Nanobody design against a Bacillaceae thioesterase

The starting design is a nanobody that rests all three of its CDR loops on a thioesterase from Bacillaceae, possibly one domain of a larger protein. Every structure and outcome here is a computed prediction, with no laboratory measurement behind it. Residues are numbered sequentially along each chain, without an antibody numbering scheme.

Target: MHEFEVNVRFSETDAFGPINNTSYFIYLEEARMKFFEALDLTTDAQPWSFLLASTNCNFTAQGYFNQLLTIRTSLTKVGTKSCDISHEILCSQTGEIIAKGHAVLVCYNFATQKSEPIPEKMKEKLISEIVLH

Starting nanobody: QVQLVESGGGLAQAGGSLRLSCAASGRTLRLYAVAWFRQPPGKEREFVAAGGRYGFGTYYADSVKGRFTISRDNAKNTVYLQMNSLKPEDTAVYYCAASTDPLGTKAENFDYWGQGTQVTVSS

The predicted pose of the binder on its target:
Amino acid sequence: MHEFEVNVRFSETDAFGPINNTSYFIYLEEARMKFFEALDLTTDAQPWSFLLASTNCNFTAQGYFNQLLTIRTSLTKVGTKSCDISHEILCSQTGEIIAKGHAVLVCYNFATQKSEPIPEKMKEKLISEIVLH
Amino acid sequence: QVQLVESGGGLAQAGGSLRLSCAASGRTLRLYAVAWFRQPPGKEREFVAAGGRYGFGTYYADSVKGRFTISRDNAKNTVYLQMNSLKPEDTAVYYCAASTDPLGTKAENFDYWGQGTQVTVSS
Repeated sequence: MHEFEVNVRFSETDAFGPINNTSYFIYLEEARMKFFEALDLTTDAQPWSFLLASTNCNFTAQGYFNQLLTIRTSLTKVGTKSCDISHEILCSQTGEIIAKGHAVLVCYNFATQKSEPIPEKMKEKLISEIVLH
Repeated sequence: QVQLVESGGGLAQAGGSLRLSCAASGRTLRLYAVAWFRQPPGKEREFVAAGGRYGFGTYYADSVKGRFTISRDNAKNTVYLQMNSLKPEDTAVYYCAASTDPLGTKAENFDYWGQGTQVTVSS
């Protein structure tokens, strides 16, 4: 599990009120980026990337301008060609869960325009990061 | 949202080397697949090299394999193209491009573009 903090800025809210819903997806995208940076994953050269195949966010409370949010990111599943990522967004001060998110990423070869199996060395590293409930 | 600025172009001799830089602002380049394209004089823009989203994977056009290397420096939010063993055929305007989910290696598959930097290779 990886944690990423963000301070909510004015442009991410509706007139100093609640965070607009699209801003949450931007936070989750940044959290995924930080998660992979923390893993320091490098692979042998192949023309592949992780393509965002689906994502969702369920809101359970409101976030507001100038709050400090903690975004938790975990791998929950590693398949042959894909991995599942789970997110929680919390108020850093109170621990209240504000939102929960999920993303499916697919290993995709953009030169051949096909999904591919996750490279074996990468898959082993990703499996070691799975959070079991 | 990401803004890209290329630099490092110029004049080189055949067999020489140049290193192009693509500095990004607004967002981190690790969120994007990043590519280099080039436009030779009088020709259409063509693919050169790409690095995958989240920093995974690299791919090269056949004409540059073994001579060119794409790399990233996350601390500087910058992508590089190291060009070795330059040939007069490498003369072009070089463009940096980025997209979160490109579905191929054509110019139309990339959403964000720099202004380009000229590379001229003389014999």

CDR1 lies along a target helix bearing Glu29, Met33 and Glu37. CDR2 reaches from that helix to a hydrophobic patch around target Phe36 and Phe50, and follows the backbone near target Gln46. CDR3 meets the strand at target Leu51 and Leu52 and the region around Phe110.

The first round changes CDR2 Phe56 to Leu. The phenylalanine packs against target Phe36, Leu41, Trp48, Phe50 and Met122. The modelled interface deteriorates, and no reliable binding pose emerges. In this background, the smaller side chain may fill the patch less well.

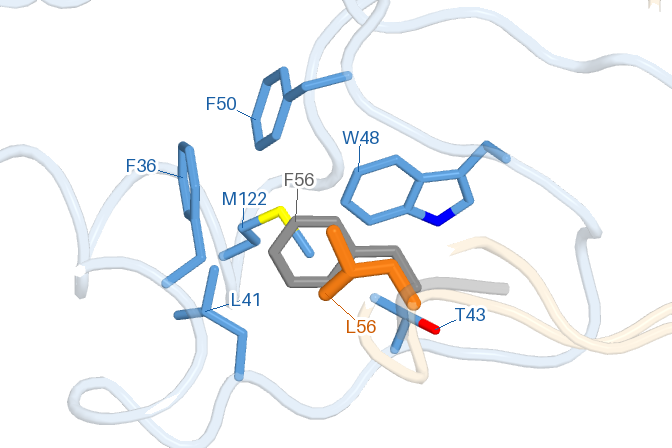
Phe56 to Leu near target Phe36, Trp48 and Phe50, with the old side chain gray, the new one orange and target residues blue. Each close-up shows one of several predicted models, with close polar atoms joined by dashes; some don't hold up in repeat predictions, and the text doesn't count them.

Round two changes Gly104 to Arg and Thr105 to Ser in CDR3. The glycine grazes target Phe110 and Gln113, while the threonine rests on Phe110. The pair is expected to reduce affinity, and the binder's placement becomes uncertain. Arginine may crowd the site, or serine may offer the ring too little surface.

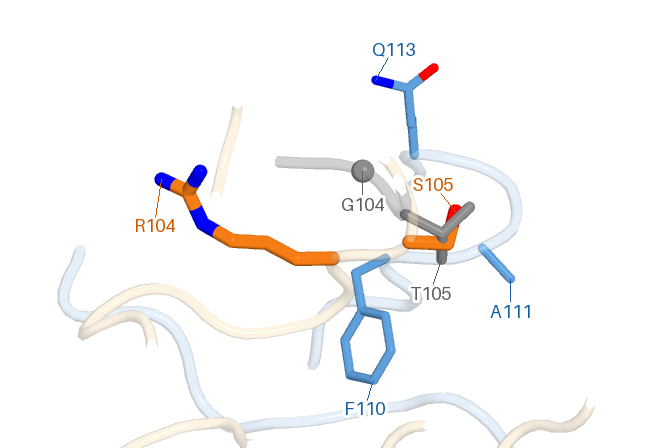
Gly104 to Arg and Thr105 to Ser, overlaid on the earlier pose beside target Phe110 and Gln113.

In round three, Arg30 goes to Pro in CDR1 and Asp101 to Asn in CDR3. The arginine touches target Met33 and forms a salt bridge with Glu37; the aspartate touches target Leu51 and hydrogen-bonds to the Leu52 backbone. The modelled interface improves, and this becomes the running best. Pro30 sits against target Glu29, Glu30 and Met33, Asn101 keeps the aspartate's contacts, and binder Arg27 now lies near the like-charged target Arg9. Proline may stiffen the loop and a neutral amide may be easier to bury, but their contributions cannot be separated.

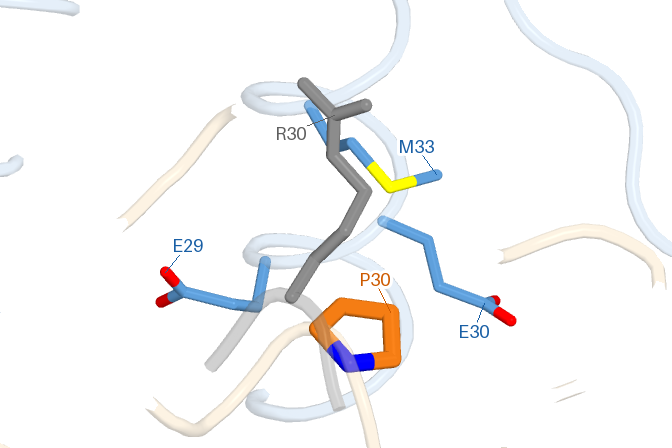
Arg30 to Pro beside target Glu29, Glu30 and Met33, with the old binder overlaid on the new pose.

Round four changes only Thr105 to Val, where the binder meets target Phe110. Expected affinity is essentially unchanged, so threonine stays. The similarly shaped valine makes the same contact, suggesting that the hydroxyl matters little.

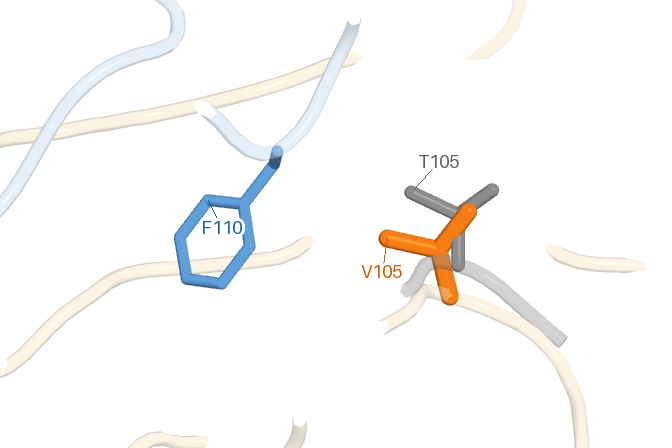
Thr105 to Val against target Phe110.

Round five takes CDR2 Gly55 to Arg and Gly57 to Thr. Gly55 has no consistent target contact, while Gly57 makes a backbone hydrogen bond with the backbone of target Trp48. The modelled interface deteriorates sharply, leaving no dependable pose. The loop may need glycine's flexibility or small size at one or both positions.

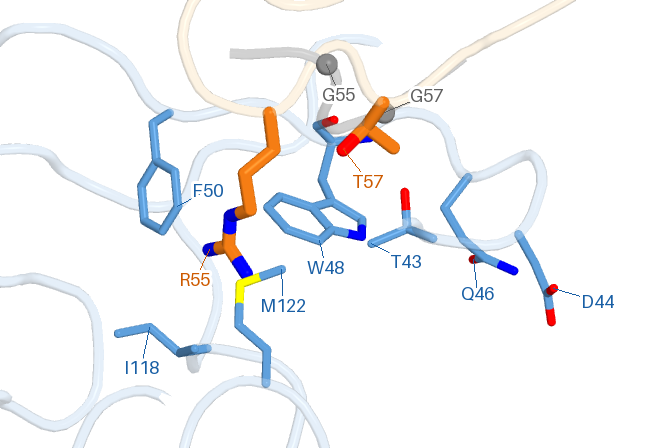
Gly55 to Arg and Gly57 to Thr, overlaid on the earlier pose near target Gln46, Trp48 and Phe50.

Round six combines Arg27 to Trp, Arg53 to Tyr and Tyr54 to Met. Arg27 touches target Arg9 and pairs with Glu12 and Glu30. Arg53 forms a salt bridge with target Glu29 and contacts Ser49, Phe50 and Leu52. Tyr54 hydrogen-bonds to target Glu29 and Arg32 amid Met33, Phe36, Phe50 and Leu105. These substitutions are expected to reduce affinity greatly, and the pose is unresolved. Losing so much polar pairing is a plausible cause, though no single change can be blamed.

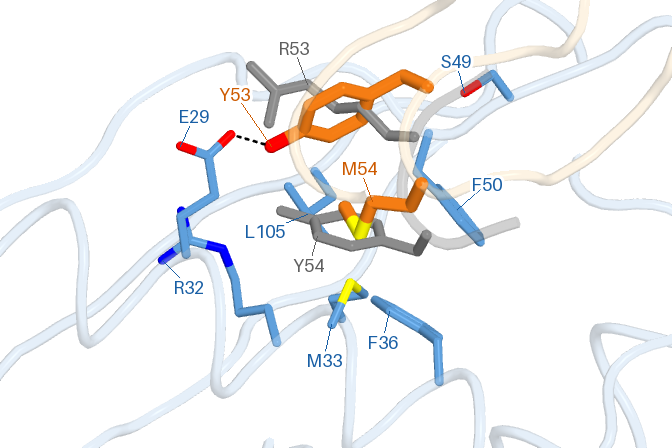
Arg53 to Tyr and Tyr54 to Met near target Glu29, Arg32, Met33 and Phe36.

Round seven changes Arg53 to Asp and Thr105 to Tyr, at the contacts with target Glu29 and Phe110 respectively. A large deterioration of the modelled interface follows, with no trustworthy placement. Aspartate would face the like charge of target Glu29, and tyrosine may be too bulky beside Phe110.

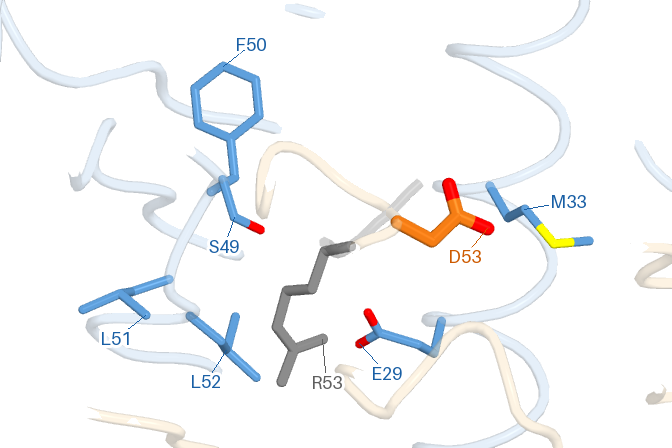
Arg53 to Asp, overlaid on the earlier pose near target Glu29, Ser49 and Phe50.

Round eight changes CDR1 Ala33 to Ile, at a position without lasting target contact. This is expected to enhance affinity and is carried forward. Ile33 only brushes target Phe50 and Phe110, while binder Leu31 loses its packing on target Glu29, and binder Ala50 and Thr105 lose theirs on Phe110. The contacts do not explain the gain; the larger side chain may support the binder's own loops.

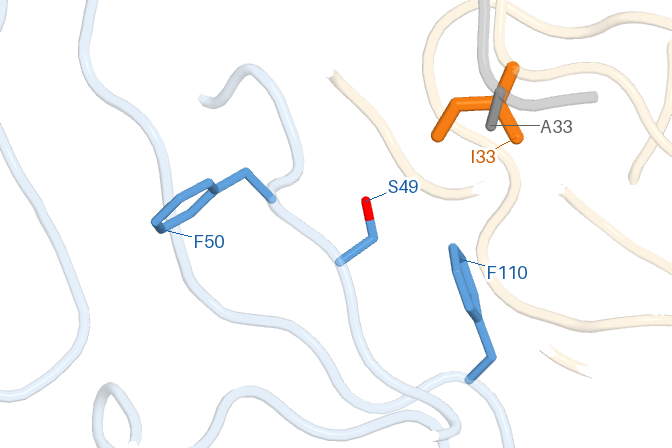
Ala33 to Ile near target Ser49, Phe50 and Phe110.

In round nine, CDR1 Leu31, which leans on target Ile26, goes to Pro. The modelled interface deteriorates. Pro31 meets target Glu29 instead, and although binder Ile33 gains packing on target Phe110, Asn101 comes away from target Leu51. Proline may lack leucine's reach or distort the loop.

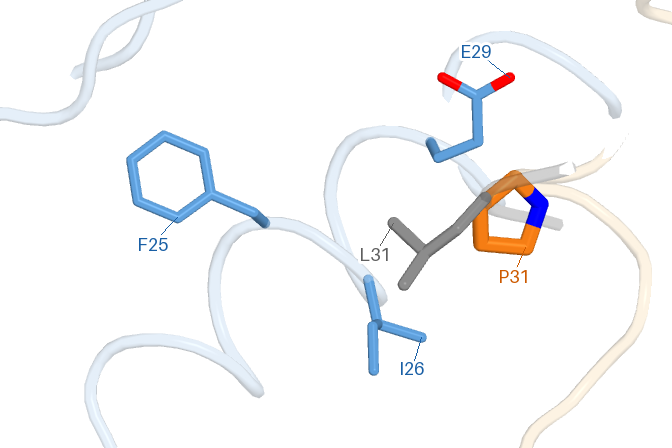
Leu31 to Pro beside target Phe25, Ile26 and Glu29.

Round ten takes binder Pro30, now resting on target Glu30, to Ser. The substitution is expected to reduce affinity. Yet serine touches target Glu29, Glu30 and Met33, and binder Leu31 and Ile33 gain contacts too. Since contacts do not account for the decline, proline's value may lie in restraining the backbone.

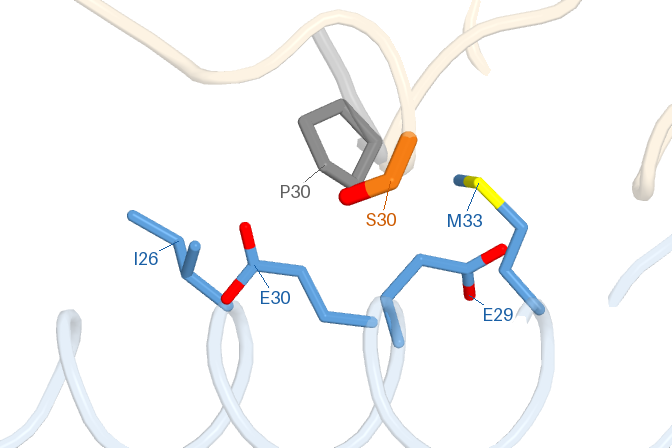
Pro30 to Ser against target Glu29, Glu30 and Met33.

Round eleven changes Arg27 to Ser, Gly52 to Asp and Tyr59 to Pro. These binder residues respectively touch target Arg9, skim Ser49, and cover Pro47 and Ala111. The modelled interface deteriorates severely, and no clear pose remains. Proline removes an aromatic surface and aspartate may bring charge into a tight space, but the cause is not isolated.

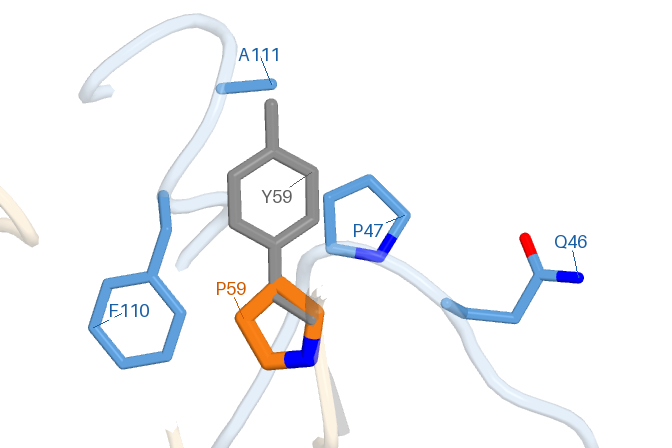
Tyr59 to Pro, overlaid on the earlier pose near target Pro47, Phe110 and Ala111.

Round twelve pairs Gly57 to Lys with Tyr59 to Trp. The glycine lightly contacts target Gln46 and Trp48, and the tyrosine still covers Pro47 and Ala111. Expected affinity falls steeply, and the binder cannot be placed reliably. Together with round five, this hints that position 57 has little room for a side chain, though tryptophan could also be too large.

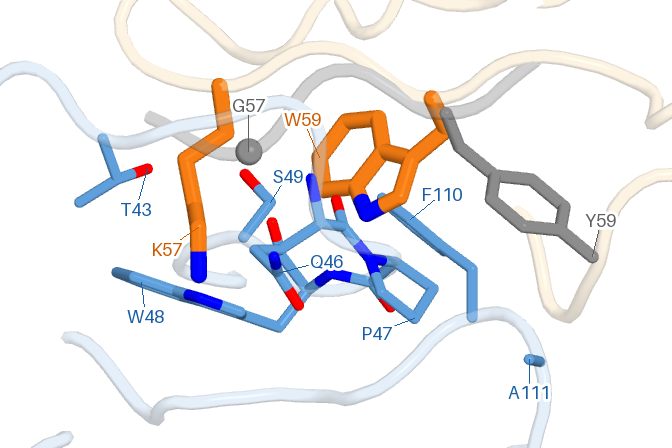
Gly57 to Lys and Tyr59 to Trp, overlaid on the earlier pose near target Gln46, Pro47 and Trp48.

Round thirteen combines Leu29 to Phe, Phe56 to Leu and Thr105 to Val. Binder Leu29 has no regular target contact, Phe56 occupies the hydrophobic patch, and Thr105 just reaches target Phe110. The modelled interface improves, and all three substitutions join the running best. Phe29 stays clear of the target, Leu56 retains the patch except Met122, and Val105 and Ile33 pack against target Phe110. Binder Arg27 gains packing on target Glu12, and Leu31 shifts from target Ile26 to Glu29. Leu56 alone was unfavorable and Val105 alone neutral in earlier backgrounds, so the gain may reflect Phe29 shaping CDR1, or the combination.

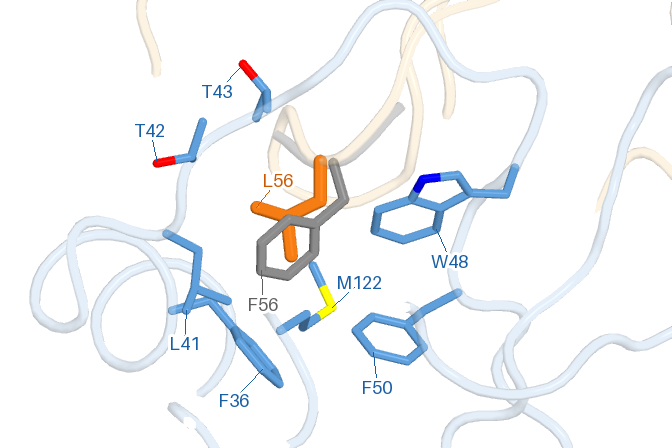
Phe56 to Leu among target Phe36, Leu41, Trp48 and Phe50.

Round fourteen changes Val34 to Ile, Thr58 to Ser and Tyr59 to Phe. Val34 makes no persistent target contact, Thr58 hydrogen-bonds backbone to backbone with target Gln46, and Tyr59 lies on target Pro47, Phe110 and Ala111. The set is expected to enhance affinity and is kept. Contacts at these positions are unchanged, while binder Phe29 reaches target Met33 and Leu31 regains target Ile26. Phenylalanine may suit its nonpolar neighbors, or CDR1 may settle better; no substitution can claim the credit alone.

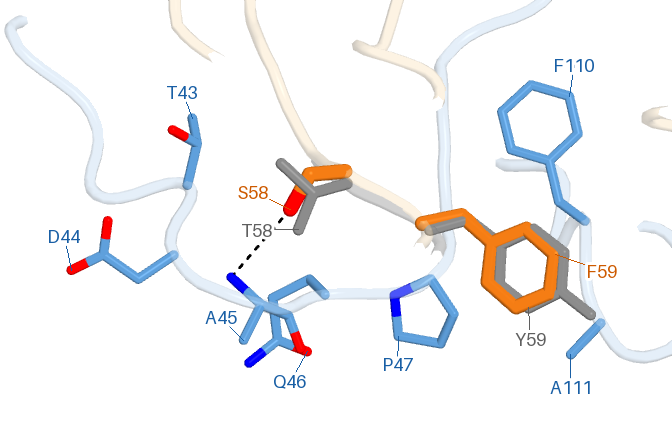
Thr58 to Ser and Tyr59 to Phe beside target Gln46, Pro47, Phe110 and Ala111.

Round fifteen changes Tyr54 to Ile. The tyrosine hydrogen-bonds to target Glu29 and Arg32 and also lies against Met33, Phe36 and Leu105. The modelled interface deteriorates dramatically, without a credible pose. Like the methionine tried earlier, isoleucine lacks both ring and hydroxyl, suggesting that hydrophobicity alone is insufficient here.

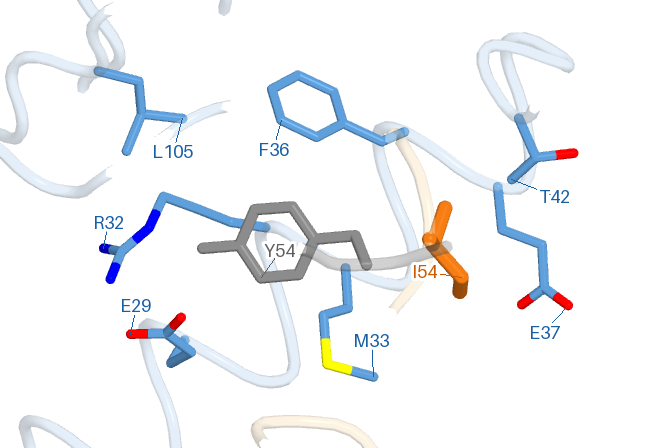
Tyr54 to Ile near target Glu29, Arg32, Met33 and Phe36.

Round sixteen changes Asn101 to Lys and Leu103 to Lys. The asparagine touches target Leu51 and bonds to the Leu52 backbone; the leucine packs against target Tyr108 and hydrogen-bonds to it through its own backbone. The pair is expected to reduce affinity substantially. Lys101 loses steady contact, Lys103 keeps only the hydrogen bond, and binder Leu31 leaves target Ile26. Long, charged side chains probably fit this largely nonpolar surface poorly.

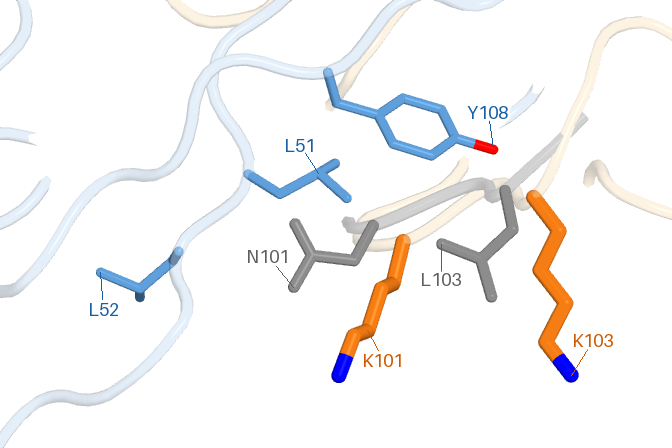
Asn101 to Lys and Leu103 to Lys near target Leu51, Leu52 and Tyr108.

The best design overall comes from round fourteen, with a confidently modelled interface far better than the starting one. It carries Phe29, Pro30, Ile33, Ile34, Leu56, Ser58, Phe59, Asn101 and Val105.

Best design: QVQLVESGGGLAQAGGSLRLSCAASGRTFPLYIIAWFRQPPGKEREFVAAGGRYGLGSFYADSVKGRFTISRDNAKNTVYLQMNSLKPEDTAVYYCAASTNPLGVKAENFDYWGQGTQVTVSS

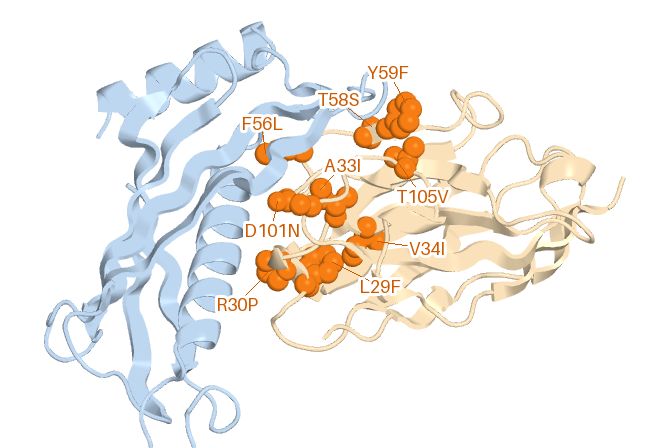
The final complex, with the target pale blue, the binder pale orange and side chains that differ from the start as orange spheres.

For this target, the predictions favor a CDR2 with Tyr54 bonding to target Glu29 and Arg32, Arg53 pairing with target Glu29, and a hydrophobic residue at 56 against target Phe36, Leu41, Trp48 and Phe50. Binder position 58 contributes its backbone to target Gln46, and a phenyl ring at 59 covers target Pro47, Phe110 and Ala111. In CDR1 they favor Pro30 and Leu31 along the target helix and isoleucine over alanine at 33, with Arg27 retained beside target Glu12. In CDR3 they favor a short polar side chain at 101 for the target Leu52 backbone, leucine at 103 on target Tyr108, and compact valine or threonine at 105 on target Phe110.

The clearest changes to avoid are losing the binder's Tyr54 ring and hydroxyl, and replacing Pro30 with serine or Leu31 with proline. On evidence from combined substitutions only, the predictions also disfavor adding side chains at binder glycines 52, 55, 57 and 104, removing the positive charge at 53, and placing lysines at 101 and 103.